Q: Which surface does this antibody Fv cover on its target, a periplasmic heavy metal sensor from Verrucomicrobiota?

Target: MKKSLLFALALGAALACSPSTQAQEKKEGRGRQTVEERMKQLSEALKLTDEQKAKLEPILKEEGEKLRAIFGDANASREEKGKKMQEARKDIAAKVKAVLTPEQAEKYEKLQAEIAAKRKKQ

Starting Fv: VH: EVQLVQSGAEVKKPGDSLKISCKGSGYDFTEYYIGWVRQKPGKGLEWMGIINPRFSIIRYSPSSLGQVSISVDKSISTAYLQWSSLKASDTAMYYCARTFSIFLGSYPIRRIDYWGQGTLVTVSS VL: QSVLTQPPSVSAAPGQKVTISCSGSNSNIRYYFVSWYQQLPETAPKLLIYEMGDRASGIPDRFSGSKSGTSATLGITGLQTGDEADYYCGTYDESTETYVFGTGTKVTVL

Here is the predicted structure of the unmutated complex.
Amino acid sequence: MKKSLLFALALGAALACSPSTQAQEKKEGRGRQTVEERMKQLSEALKLTDEQKAKLEPILKEEGEKLRAIFGDANASREEKGKKMQEARKDIAAKVKAVLTPEQAEKYEKLQAEIAAKRKKQ
Amino acid sequence: EVQLVQSGAEVKKPGDSLKISCKGSGYDFTEYYIGWVRQKPGKGLEWMGIINPRFSIIRYSPSSLGQVSISVDKSISTAYLQWSSLKASDTAMYYCARTFSIFLGSYPIRRIDYWGQGTLVTVSS
Amino acid sequence: QSVLTQPPSVSAAPGQKVTISCSGSNSNIRYYFVSWYQQLPETAPKLLIYEMGDRASGIPDRFSGSKSGTSATLGITGLQTGDEADYYCGTYDESTETYVFGTGTKVTVL
Repeated sequence: MKKSLLFALALGAALACSPSTQAQEKKEGRGRQTVEERMKQLSEALKLTDEQKAKLEPILKEEGEKLRAIFGDANASREEKGKKMQEARKDIAAKVKAVLTPEQAEKYEKLQAEIAAKRKKQ
Repeated sequence: EVQLVQSGAEVKKPGDSLKISCKGSGYDFTEYYIGWVRQKPGKGLEWMGIINPRFSIIRYSPSSLGQVSISVDKSISTAYLQWSSLKASDTAMYYCARTFSIFLGSYPIRRIDYWGQGTLVTVSS
Repeated sequence: QSVLTQPPSVSAAPGQKVTISCSGSNSNIRYYFVSWYQQLPETAPKLLIYEMGDRASGIPDRFSGSKSGTSATLGITGLQTGDEADYYCGTYDESTETYVFGTGTKVTVL
């Protein structure tokens, strides 16, 4: 009786706890709506080409995943999360600007500065 | 001062169309999302959906998708909630609400900091 | 099927303390800020507490908020008759990709 349950649980648990497959599909589907809205924001402000949008999409997905992971880290202090958030934003900004023209990069920095100022004001 | 002023109470019959309004003042209307919240008689608050007024990007709750339309007219700082065919179950108080998030165009809402006074919609035979 | 669950009611005598729980999940409270809203009788809701327990403008410090794991708590000390209201938690929910409210708690002052 007990040994047959252990056999079934061992097989089921190993397959059910395979996070790489589930997490990958879940991340892709879960981040799509947020990336779409951010792409529209950037495209309107910067007048992005279709080629630029295609290059930016994976970068915006990466940003969303990084920020969510930092925010949800139960082991990090508020100060540690703030530092990691700033580092992640810096890294993402560098990647975004590499896709942009110099003129677009200036507008991007202005937009990000406005968002940061509004966040501190609150 | 920030204000959200809604259109007046409505008494309607099933099948009627209706468009209610929410006018924002005292702030840059395009910097904040506008959400809609329903409260049926004797019940709790129910989120209906949100619009980014700058880009007209709309997200509906599952219960509201296909049931109502959210829109804005930026030129007069006004958001709308609209039904093409009302049902008796649409009887409720409807609030508009200003929301805050980290980025313009970002959708995790962090809070609702200002509410309209509400529009009572009564739908009965 | 409520995403955020609250007790339906709590009560206490004037001057006492009440706490209101808001139970959520990994799709909401675990990752996102929780706000609290007060709805006095016959009025629109208003923001009470947000983010890391911050009080909205004009809210006295006898109102406090916190969260841990997948749950959030509103505390009210020095309970007054003017605190009789319905209280709602609210947060973003990833599973529906929309904002959600708790089921609501009526506070009665005895």

A: A largely helical, highly charged one, including Q33 to E44, R68 to R78, and the terminal Q122. Binder residues are marked HC (heavy chain) or LC (light chain) and numbered sequentially along each chain; unmarked residues are the target's. Every structure and outcome here is computed, not measured.

Q: What does HC R54K/LC M52H do?

A: Predicted affinity is lower. Originally HC R54, in CDR-H2, forms a salt bridge with E44, and LC M52, in CDR-L2, rests against R78. The variant cannot be placed reliably, so neither replacement can be singled out.

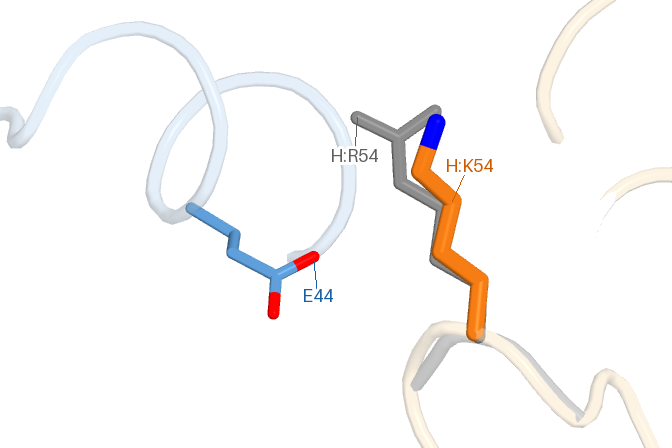
HC R54K near E44, with the variant overlaid on the earlier pose; old side chains are gray, new ones orange and target residues blue. Dashes in these pictures mark polar contacts in a single prediction; some don't hold up in repeat predictions, and the text doesn't count them.

Q: And HC R59L?

A: It comes out behind the start in the prediction. The CDR-H2 arginine lies against Q33, a polar neighbor that may suit leucine poorly, but the variant's position is too uncertain to tell.

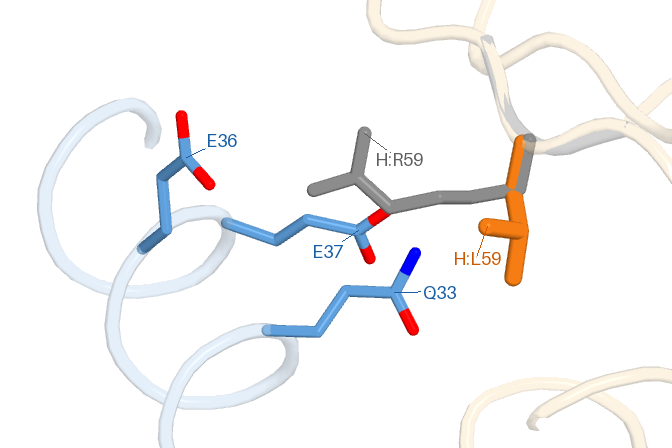
HC R59L overlaid on the earlier pose, with Q33, E36 and E37.

Q: What about HC R110E, in CDR-H3?

A: It is predicted to bind better and becomes the running best. The arginine has no consistent partner, whereas glutamate forms a salt bridge with R119. The pose shifts, bringing LC E51 and HC F100 to R119 too, and HC R111 to Q122. Reversing the charge probably makes this basic patch easier to approach.

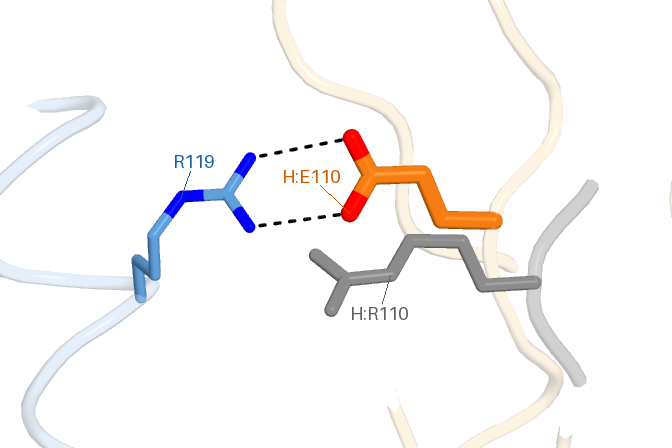
HC R110E with R119.

Q: How does LC Y50P fare?

A: Predicted affinity is lower than for the running best. This framework tyrosine leans on Q122; proline makes no lasting contact. HC R111 also leaves Q122, and LC M52 loses contact with R78 and K81. Proline may disturb the backbone leading into CDR-L2.

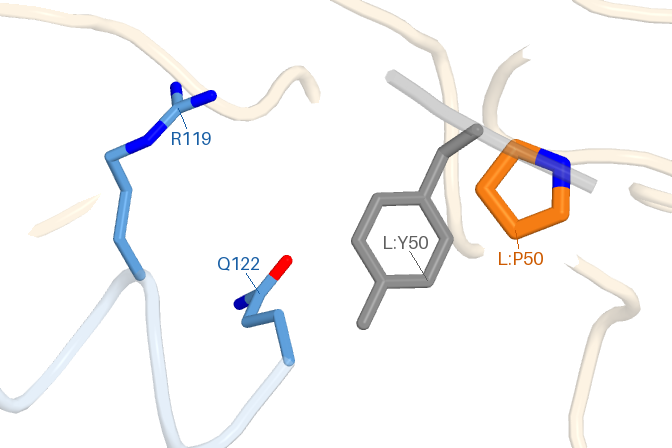
LC Y50P with R119 and Q122.

Q: What happens with LC R30T/D54Y?

A: The pair is predicted to bind worse. In CDR-L1, LC R30 hydrogen-bonds to the G72 backbone, while the shorter threonine only grazes F71 and G72. In CDR-L2, tyrosine still touches R78 but cannot make the aspartate's salt bridge. The pose shifts, and a bridge from HC R59 to E37 disappears. Any of these losses could matter.

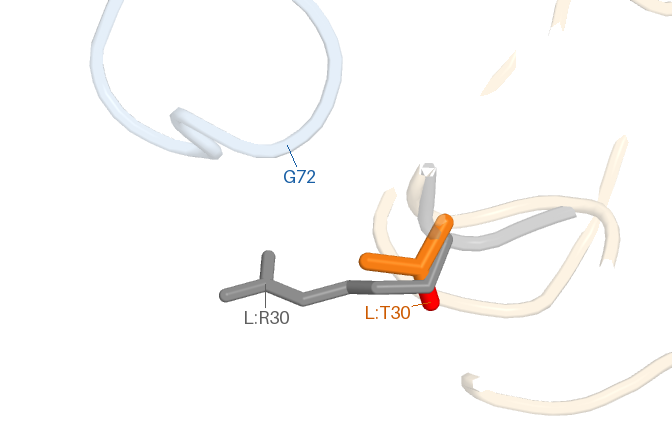
LC R30T with G72, the old binder overlaid on the new pose.

Q: And HC G105K?

A: This variant comes out behind in the prediction. The CDR-H3 glycine just brushes R38, while lysine puts a positive charge near K118. Repulsion is a plausible cause, as is losing glycine's flexibility.

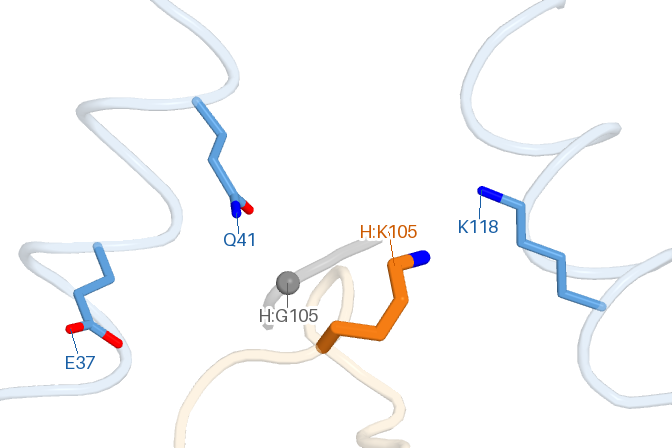
HC G105K with E37, Q41 and K118.

Q: What does HC S106Q/LC M52I change?

A: Predicted affinity is lower. Glutamine reaches R38 from CDR-H3, where serine has no regular partner. Isoleucine keeps the methionine's backbone hydrogen bond and contact with R78 but loses K81. The branched side chain may fit less well, though the two effects cannot be separated.

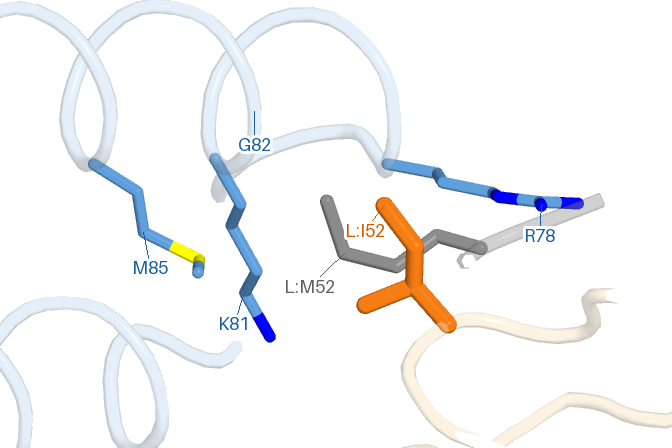
LC M52I with R78, K81, G82 and M85.

Q: What about LC G53L?

A: It is predicted to bind far better and is the new running best. Glycine in CDR-L2 hardly reaches R78, whereas leucine lies against it, presumably using the arginine's nonpolar stem. The pose shifts: HC N52 hydrogen-bonds to E37, HC F103 meets E37, and HC L104 meets L67. The salt bridges from HC R59 to E37 and HC E110 to R119 vanish, so the gain may reflect better overall seating.

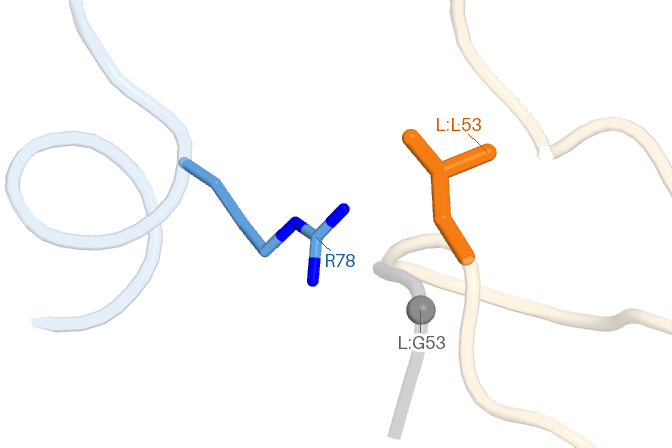
LC G53L with R78.

Q: How does HC F55L compare?

A: Predicted affinity is about the same, and the running best stays. In CDR-H2, leucine covers K40, Q41 and E44 just as phenylalanine does, suggesting that the ring is dispensable.

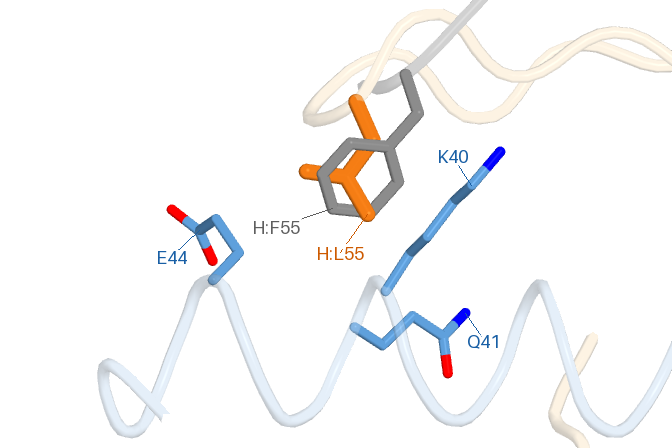
HC F55L with K40, Q41 and E44.

Q: And HC D113K/LC F33N?

A: It comes out far behind in the prediction. The CDR-H3 aspartate skims Q122, and LC F33, in CDR-L1, sits against F71. Neither new residue holds a contact, and the binder adopts a different pose. Losing the aromatic pairing could be responsible, but so could adding positive charge near the target's basic end.

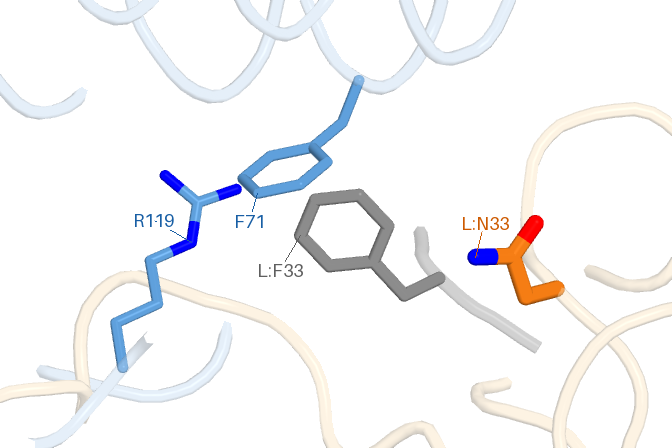
LC F33N with F71 and R119.

Q: What does HC R59L do on the current running best?

A: It is predicted to bind far worse. Leucine touches Q33 as arginine does, but the pose shifts. HC L104 leaves L67 and HC G105 loses its backbone hydrogen bond to E63, although HC E110 regains R119. Arginine may help orient the binder; the local contact alone does not explain the drop.

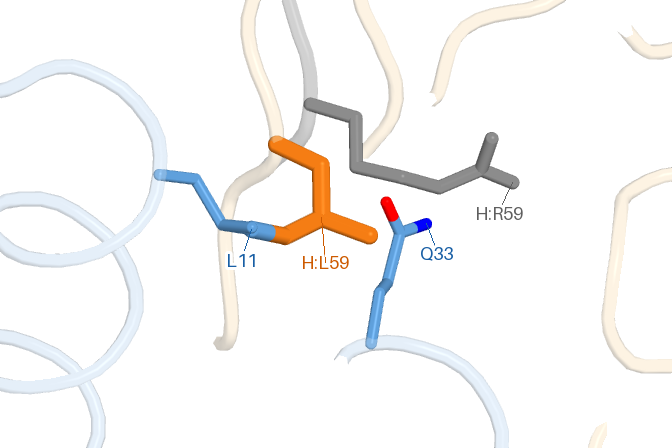
HC R59L with L11 and Q33.

Q: What about HC F103L/LC Y99T?

A: Predicted affinity is higher, and this becomes the running best. In CDR-H3, leucine keeps the phenylalanine's contacts with T34 and E37 and adds R38, including a backbone hydrogen bond. In CDR-L3, neither tyrosine nor threonine steadily touches the target, though nearby LC E97 gains G31. The smaller leucine may nestle closer to the helix, but credit belongs to the pair.

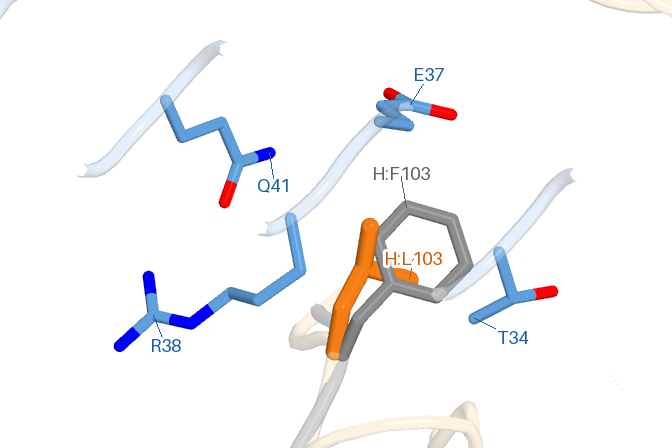
HC F103L with T34, E37, R38 and Q41.

Q: How does LC Y32S fare?

A: It comes out far behind in the prediction. The CDR-L1 tyrosine only grazes R30 and R68, and serine keeps no stable contact. The pose shifts, and LC E97 leaves G31. Such faint contacts hardly explain the loss; the ring may support neighboring loops.

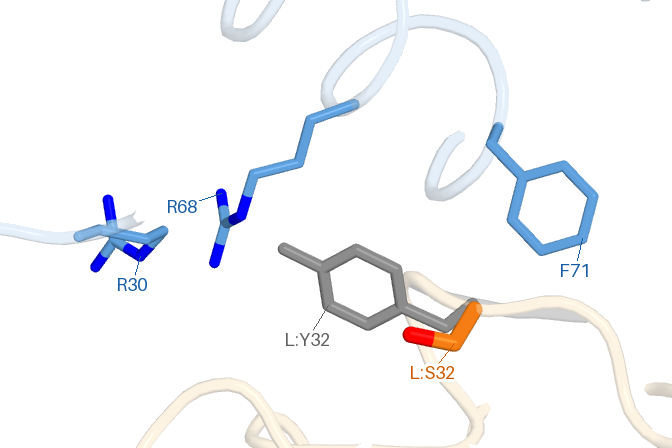
LC Y32S with R30, R68 and F71.

Q: And HC F55L on the present running best?

A: It comes out about level in the prediction and is not kept. Leucine again matches phenylalanine against K40, Q41 and E44, although HC S106 loses a backbone hydrogen bond to L60.

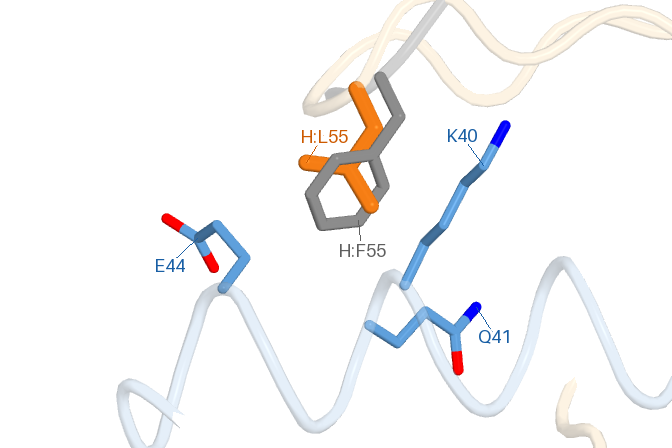
HC F55L with K40, Q41 and E44.

Q: Which design is best overall?

A: The one carrying HC F103L/R110E and LC G53L/Y99T, which is predicted to bind far better than the start, with a confidently modelled interface.

Final Fv: VH: EVQLVQSGAEVKKPGDSLKISCKGSGYDFTEYYIGWVRQKPGKGLEWMGIINPRFSIIRYSPSSLGQVSISVDKSISTAYLQWSSLKASDTAMYYCARTFSILLGSYPIERIDYWGQGTLVTVSS VL: QSVLTQPPSVSAAPGQKVTISCSGSNSNIRYYFVSWYQQLPETAPKLLIYEMLDRASGIPDRFSGSKSGTSATLGITGLQTGDEADYYCGTYDESTETTVFGTGTKVTVL

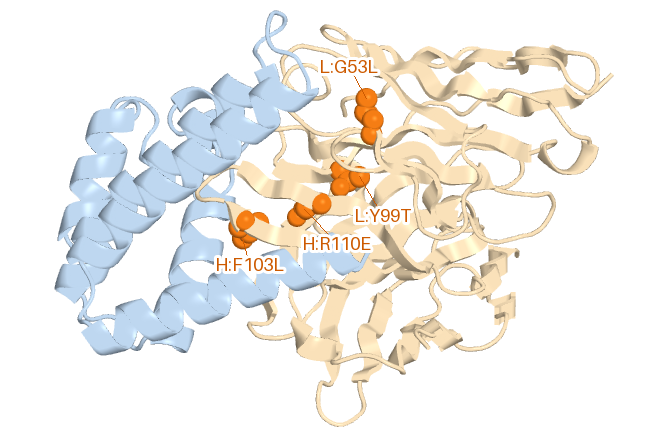
The final complex, with the target pale blue, the binder pale orange and side chains that differ from the start as orange spheres.

Q: What does this target want from a binder?

A: The predictions favor a largely hydrophobic CDR-H3 flanked by acidic residues. HC L103 lies along T34, E37 and R38, HC L104 meets L67, and HC F100 and HC I102 cover R119. Aromatics at HC Y107, LC Y31 and LC F33 surround R68 and F71. Carboxylates pair with basic residues: HC E31 with K118, LC E51 with R119, LC D54 with R78, and LC E94 with R30 and R68. E37 takes hydrogen bonds from HC Y33 and HC N52.

They also favor glutamate at HC 110 and leucine at LC 53, although neither is among the final design's main contacts. HC 55 accepts phenylalanine or leucine.

They disfavor lysine at HC 105, proline at LC 50, leucine at HC 59 and serine at LC 32. Keeping LC R30, LC F33, LC M52 and LC D54 also looks prudent, though that evidence comes only from paired replacements.